The target is an ASCH domain-containing protein from the Parcubacteria group: MNTHTLHLNSSPFNKILDGLKTIESRLNDEKRRGFSVGDQLIFINRENGAEIQSTIIALHHFPSFTNLFFNLPNEKFGGESFEVLLQEINQFYSSEDEKCWGVVGIEFKINSHSI

The starting design is a 76-residue minibinder: MTEEELEREAARLERRMAELEVQIKGRLARAPYEAFSPAQAREFDRLVEMFTEAFSRYISVLQRLAEIASGLGPSQ

Computed backbone of the complex, before any changes:
């Protein structure tokens, strides 16, 4: 079991906290290729440092983000429409990067607190 | 490009994306992507590429229309 960290802006971070977002999409770069089902995944709010501890429960691989969003339930990404999801991704990633690495949908479950 | 030309292009791209979406979703209704043969995956990926191209153009057109509406567009 390994532990990984991912930084998020407040909006997607809060959607995880609220239970609206249970899949995070990323390039399947060297860091993400080290992820395994069962690993711990800590989300860090880039703006205030708050943390959410989660467990990776599935990894979904596709050749592009558009392919990923056609194949996975869009509501699990925080409730935005398909068109908004694509527009946001296009601002951060190029088609060359997608072709080089592919993409991964990282499905997770927030860890239950114990007493 | 005029506002009218941009509006017509946006409508054309909407129809193109809708046509491609029908084809893409039709293939996914028959089998999950992971079950596609190599030939089926290539065909599916090509459809998704065509959709992506149309979508990128569409967003560019919408951005131009928004610039015209707000007065932030390029010099006339």
């Amino acid at each position: 079991m390994n532990t990984h960290t991912l930084h998020l802006n407040s909006s997607p971070f809060n959607k995880i906290l609220d239970g609206l977002k249970t899949i995070e999409s990323r390039l399947n770069d060297e860091k993400r290729r080290g992820f395994s089902v069962g690993d711990q995944l800590i989300f860090i709010n880039r703006e205030n440092g708050a943390e959410i501890q989660s467990t990776i429960i599935a990894l979904h691989h596709f050749p592009s983000f558009t392919n990923l969003f056609f194949n996975l339930p869009n509501e699990k990404f925080g409730g935005e429409s398909f068109e908004v999801l694509l527009q946001e991704i296009n601002q951060f990633y190029s088609s060359e990067d997608e072709k080089c690495w592919g993409v991964v949908g990282i499905e997770f479950k927030i860890n239950s607190h114990s007493i | 490009m005029t506002e009218e030309e941009l509006e017509r292009e946006a409508a054309r791209l909407e129809r193109r994306m809708a046509e491609l979406e029908v084809q893409i979703k039709g293939r996914l209704a028959r089998a999950p992507y992971e079950a596609f043969s190599p030939a089926q995956a290539r065909e599916f990926d090509r459809l998704v590429e065509m959709f992506t191209e149309a979508f990128s153009r569409y967003i560019s057109v919408l951005q131009r229309l928004a610039e015209i509406a707000s007065g932030l567009g390029p010099s006339q």

The site is mostly helical. Target Phe70, Phe82 and Leu86 offer a hydrophobic surface among polar Thr66, Asn67, Asn71, Glu83 and Gln87, with Phe62 on a neighbouring strand. The binder meets it with two helices and the loop between them.

Structures and binding outcomes here all come from computed models of the complex, not from measurement. Each step edits the reference, the best design so far.

## Step 1: Positions 34 and 44

Glu34Met/Phe44Met gives far lower predicted affinity. In the reference, binder loop residue Glu34 only brushes target Phe62, and Phe44 on helix 2 grazes target Asn67 and Asn71. With both methionines, the binder cannot be placed reliably. Such light contacts do not explain so large a loss.

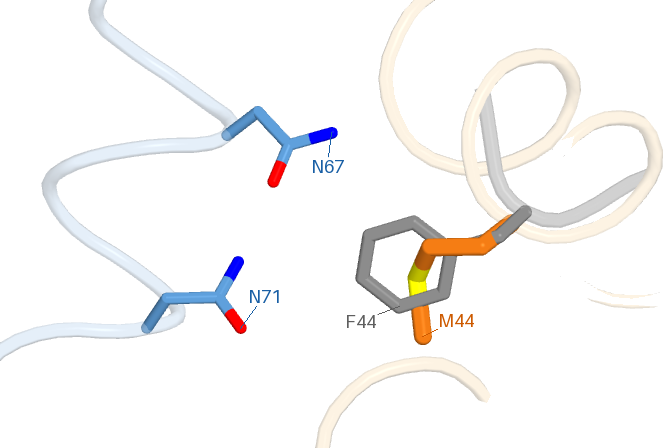
Phe44Met near target Asn67 and Asn71, with the old side chain gray, the new one orange and target residues blue. These views use one predicted model apiece and draw its polar contacts as dashes; only those that persist from model to model count as bonds in the text.

## Step 2: Both helices

Predicted affinity is much lower with Leu28Met/Asp45Glu/Thr52Ile/Phe55His. Binder Leu28 originally lies against target Phe70 and Asn71, and binder Phe55 against target Glu83, Leu86 and Gln87. Binder Asp45 and Thr52 hydrogen-bond to target Asn67 and Thr66, respectively. Isoleucine lacks threonine's hydroxyl and histidine is more polar than phenylalanine, but the variant has no dependable pose, and no single edit can be blamed.

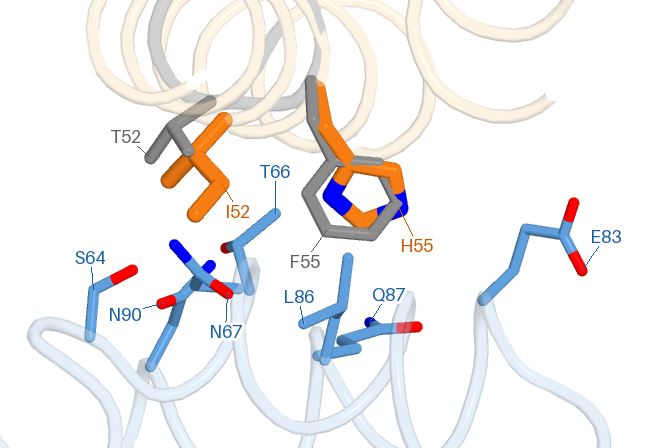
Phe55His and Thr52Ile laid onto the reference pose, with target Thr66, Glu83, Leu86 and Gln87.

## Step 3: Leucine at 48

Val48Leu lowers predicted affinity sharply. The binder's valine, on helix 2, rests against target Thr66 and Asn67, whereas leucine yields no convincing complex. Both are hydrophobic, so the likely difficulty is shape: leucine reaches farther and branches one carbon later.

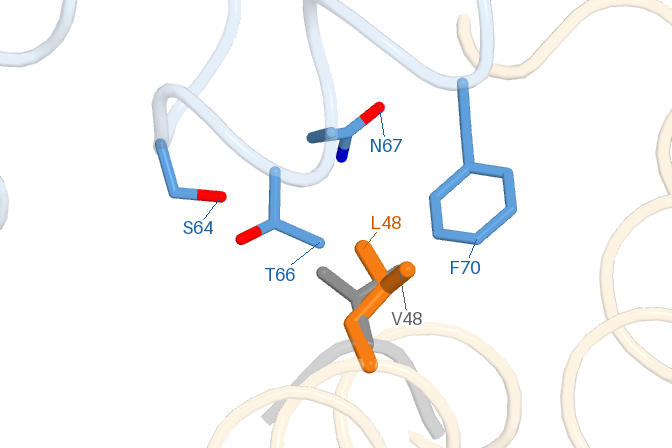
Val48Leu among target Ser64, Thr66, Asn67 and Phe70.

## Step 4: Arginine at 56

With Ser56Arg, predicted affinity is higher, and this becomes the reference. The serine on binder helix 2 has no lasting partner. Arginine hydrogen-bonds to target Asn90 and Ser95, leans on that serine and forms a salt bridge with target Glu98. Its length and charge plausibly bring this polar patch within reach.

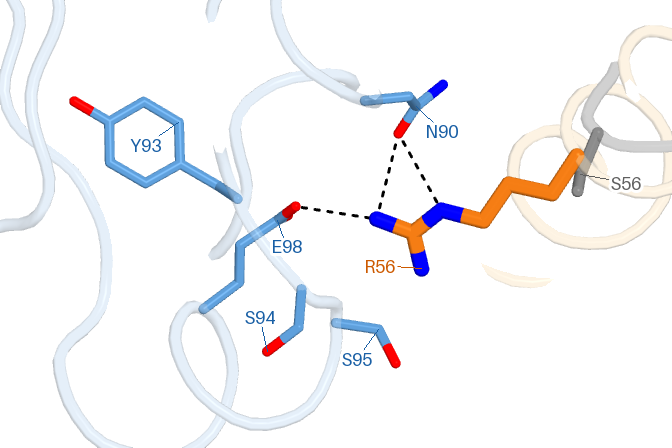
Ser56Arg with target Asn90, Ser95 and Glu98.

## Step 5: Helices and loop

Glu21Asn/Leu28Phe/Tyr33Trp/Val48Ala leaves predicted affinity far lower. In the reference, binder Glu21 skims target Phe70, while the binder's loop lays Tyr33 across target Phe62, Pro63, Asn67 and Asn71. The edits enlarge two contacting side chains and shrink a third, which could spoil the fit, but the variant's placement is too uncertain to show how.

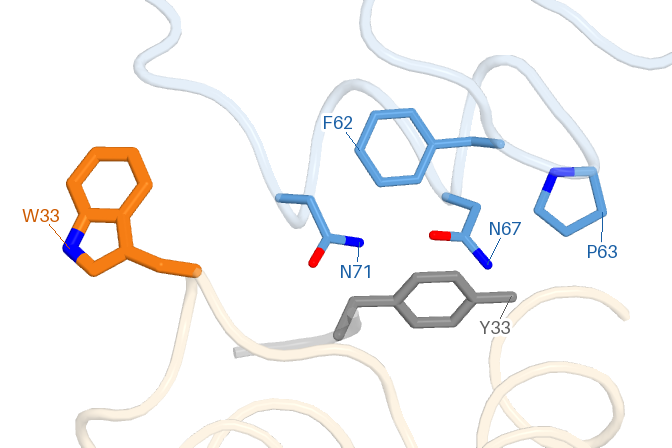
Tyr33Trp laid onto the reference pose, beside target Phe62, Pro63, Asn67 and Asn71.

## Step 6: Positions 39 and 41

Ala39Arg/Ala41Val raises predicted affinity, and both edits are kept. Neither position, early in binder helix 2, holds a target contact before or after, and binder Tyr33 loses its packing against target Pro63. The contacts do not account for the gain.

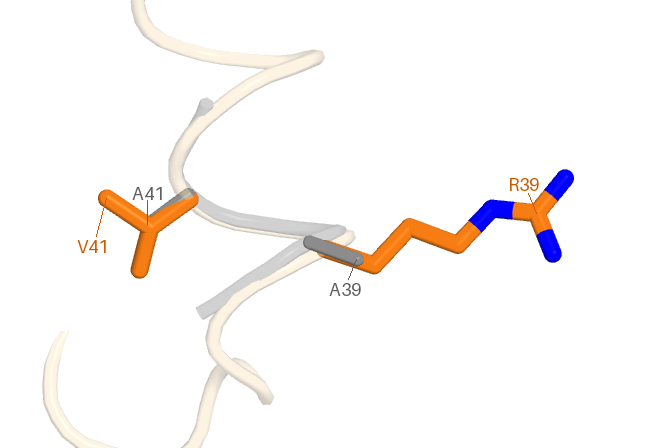
Ala39Arg and Ala41Val, with no target residue near enough to draw.

## Step 7: Serine at 48

Predicted affinity is far lower for Val48Ser. Serine trades valine's packing against target Thr66 and Asn67 for a hydrogen bond to Asn67. Binder Tyr33 and Phe44 also gain contacts with that asparagine, and binder Phe55 with target Glu83. These additions apparently cannot replace a well-fitted nonpolar side chain.

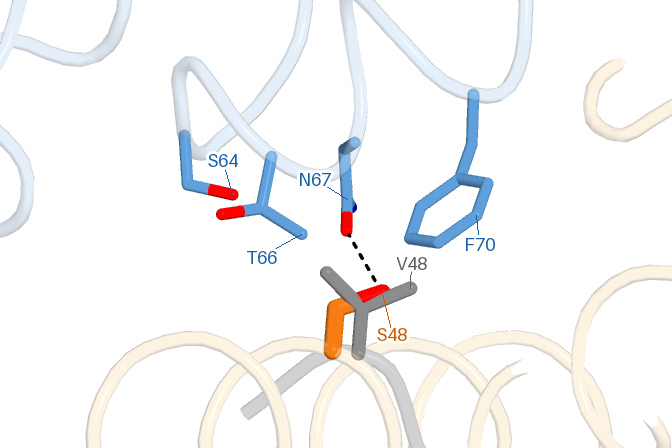
Val48Ser with target Ser64, Thr66, Asn67 and Phe70.

## Step 8: Lysine at 58

Tyr58Lys brings higher predicted affinity and joins the reference. The tyrosine on binder helix 2 makes no consistent contact, while lysine forms a salt bridge with target Glu83. Pairing with this acid beside the hydrophobic patch probably supplies the gain.

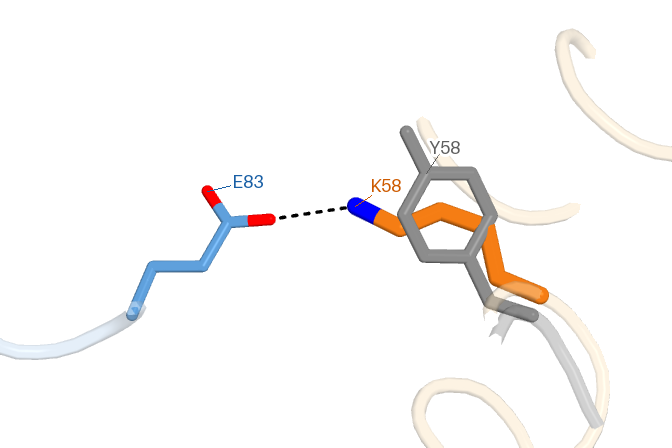
Tyr58Lys and target Glu83.

## Step 9: Positions 44 and 45

After Phe44Ser/Asp45Arg, predicted affinity is much lower. Binder Phe44 sits lightly against the target, and binder Asp45 hydrogen-bonds to target Asn67; the variant finds no trustworthy pose. Swapping a short acid for a long cation could break that bond, although losing the neighbouring ring may also matter.

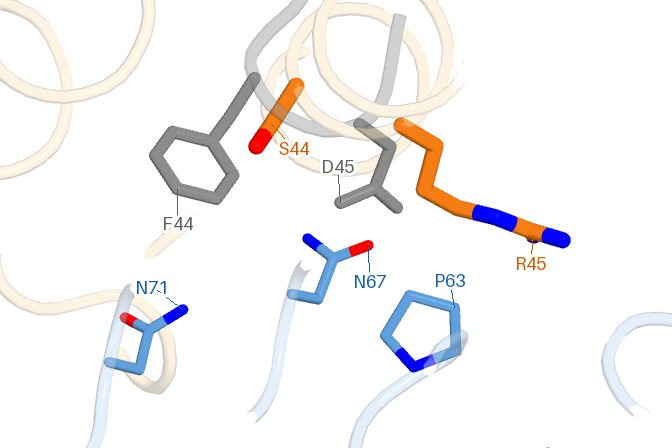
Asp45Arg and Phe44Ser near target Pro63, Asn67 and Asn71.

## Step 10: Proline at 48

Val48Pro has lower predicted affinity. In this reference, binder Val48 touches target Phe70 as well as Thr66 and Asn67. Proline keeps only the latter two, and a new contact between binder Met17 and target Glu83 does not compensate. Lacking a backbone NH, proline may also strain helix 2.

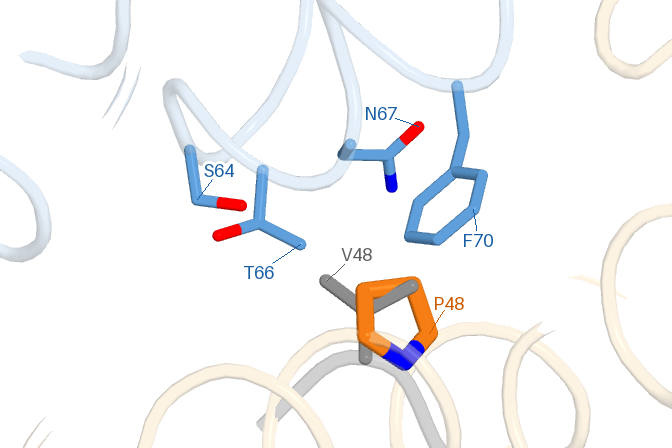
Val48Pro beside target Ser64, Thr66, Asn67 and Phe70.

## Step 11: Four helical positions

Predicted affinity is higher with Arg27His/Thr52Ala/Arg57Gln/Leu62Lys, and all four carry forward. Of these binder positions, only 52 engages the target, where alanine packs against target Thr66 in place of threonine's hydrogen bond. Binder Phe55 also gains packing against target Glu83. The smaller residue may let the helix settle better, but its effect cannot be separated from the other three.

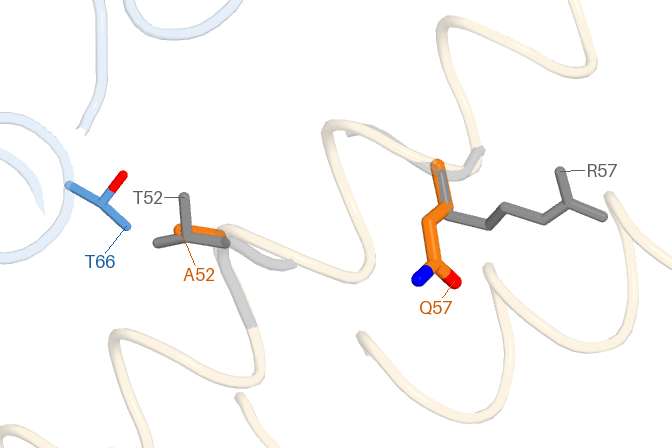
Thr52Ala and Arg57Gln with target Thr66.

## Step 12: Positions 48 and 52

Val48Asp/Ala52Thr sends predicted affinity far lower. Both original binder residues lie against target Thr66, and the variant has no reliable binding mode. Since earlier references tolerate Thr52, the likelier cause is aspartate, whose charge would be costly to bury in valine's place.

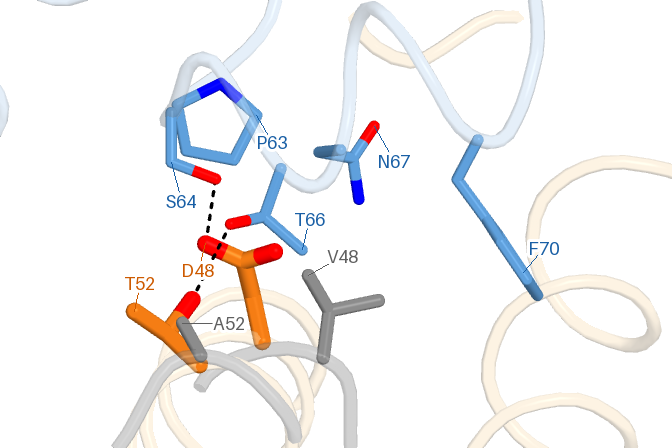
Val48Asp and Ala52Thr near target Thr66, Asn67 and Phe70.

## Step 13: Glutamine at 33

Tyr33Gln makes predicted affinity much lower. The binder's tyrosine covers target Phe62, Asn67 and Asn71, while glutamine keeps no stable contact. A flexible amide seems a poor substitute for the broad ring that anchors the loop.

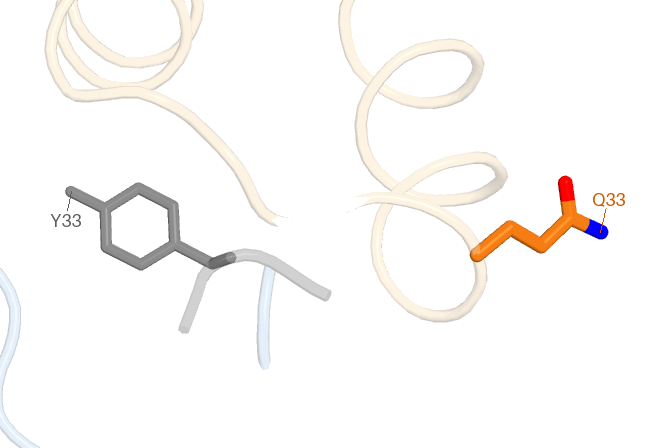
Tyr33Gln, with the old binder laid onto the new pose and no target residue near enough to draw.

## Step 14: Positions 21, 24, 33 and 51

For Glu21Tyr/Ile24Thr/Tyr33Met/Phe51Asp, predicted affinity is far lower. The binder adopts a different pose. Its residue 24 loses target Phe70, and its residue 51 leaves target Thr66, Phe70 and Phe82 for Pro63. Binder Met33 now meets target Phe70, Phe82 and Glu83, while binder Tyr21 reaches target Ser64, Ser95 and Glu98. Making the hydrophobic face polar probably undermines the original arrangement.

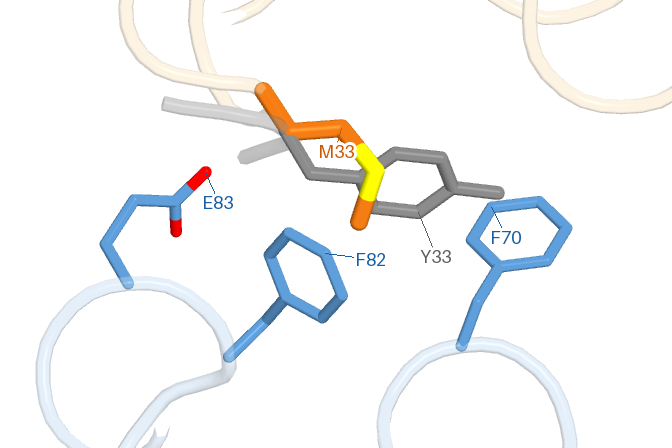
Tyr33Met with target Phe70, Phe82 and Glu83, the old binder laid onto the new pose.

## Step 15: Positions 52 and 56

Ala52Asp/Arg56Ser lowers predicted affinity. Aspartate keeps alanine's packing against target Thr66 and adds a hydrogen bond. Binder Arg56 by now only grazes target Asn90 and Ser95, and serine loses even that. Binder Ile59 gains target Gln87, but binder Val48 loses target Phe70, suggesting a small, unfavourable shift of helix 2. Either edit could be responsible.

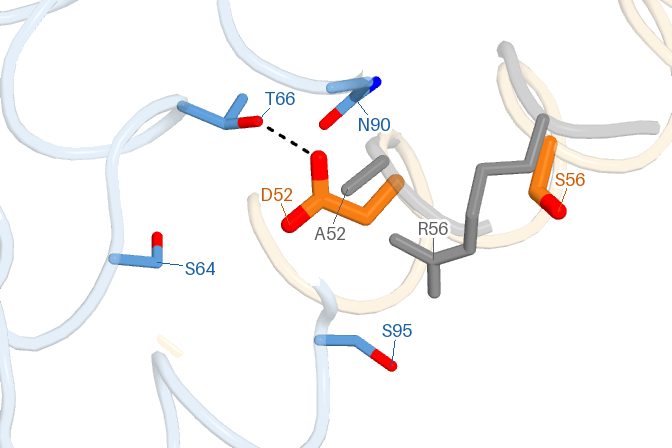
Ala52Asp and Arg56Ser with target Ser64, Thr66, Asn90 and Ser95.

## Step 16: Asparagine at 51

Predicted affinity is much lower with Phe51Asn. The binder's ring spans target Thr66, Phe70 and Phe82, and with asparagine no well-defined complex emerges. A small polar amide presumably cannot cover those two aromatic side chains.

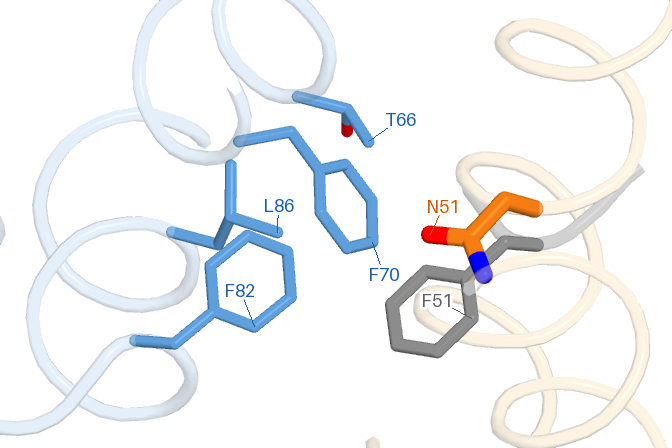
Phe51Asn facing target Thr66, Phe70, Phe82 and Leu86.

## What the target wants

The best design is the reference from step 11, with far higher predicted affinity than the start. It carries Arg27His/Ala39Arg/Ala41Val/Thr52Ala/Ser56Arg/Arg57Gln/Tyr58Lys/Leu62Lys, and its interface is modelled with confidence.

Its sequence is: MTEEELEREAARLERRMAELEVQIKGHLARAPYEAFSPRQVREFDRLVEMFAEAFRQKISVKQRLAEIASGLGPSQ

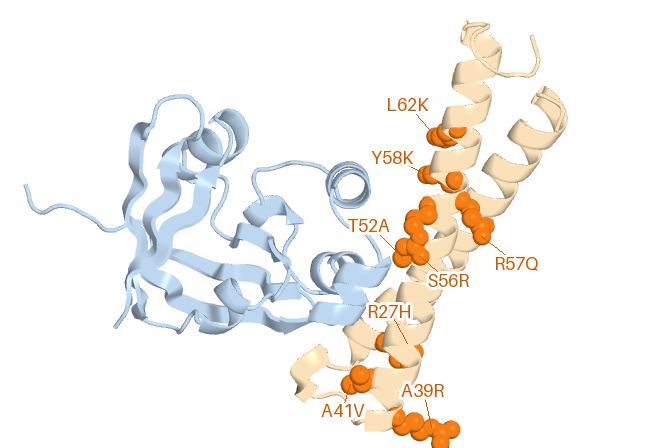
The final complex, target pale blue and binder pale orange, with side chains that differ from the start as orange spheres.

The predictions favour a preserved hydrophobic centre. Single edits support aromatic rings at binder positions 33, against target Phe62, and 51, against target Phe70 and Phe82. They also support compact, branched valine at binder position 48, where leucine, serine and proline all fare worse. Binder Ile24, Leu28 and Phe55 complete the packing, and binder Asp45 hydrogen-bonds to target Asn67, though these four are tested only in combination.

At the rim, the predictions favour long, positive side chains: binder Lys58 for target Glu83, and binder Arg56, although its contacts fade in later models. A small alanine serves at binder position 52, so a hydrogen bond there appears dispensable. They argue against reshaping the central side chains or making them polar, even when doing so adds a hydrogen bond.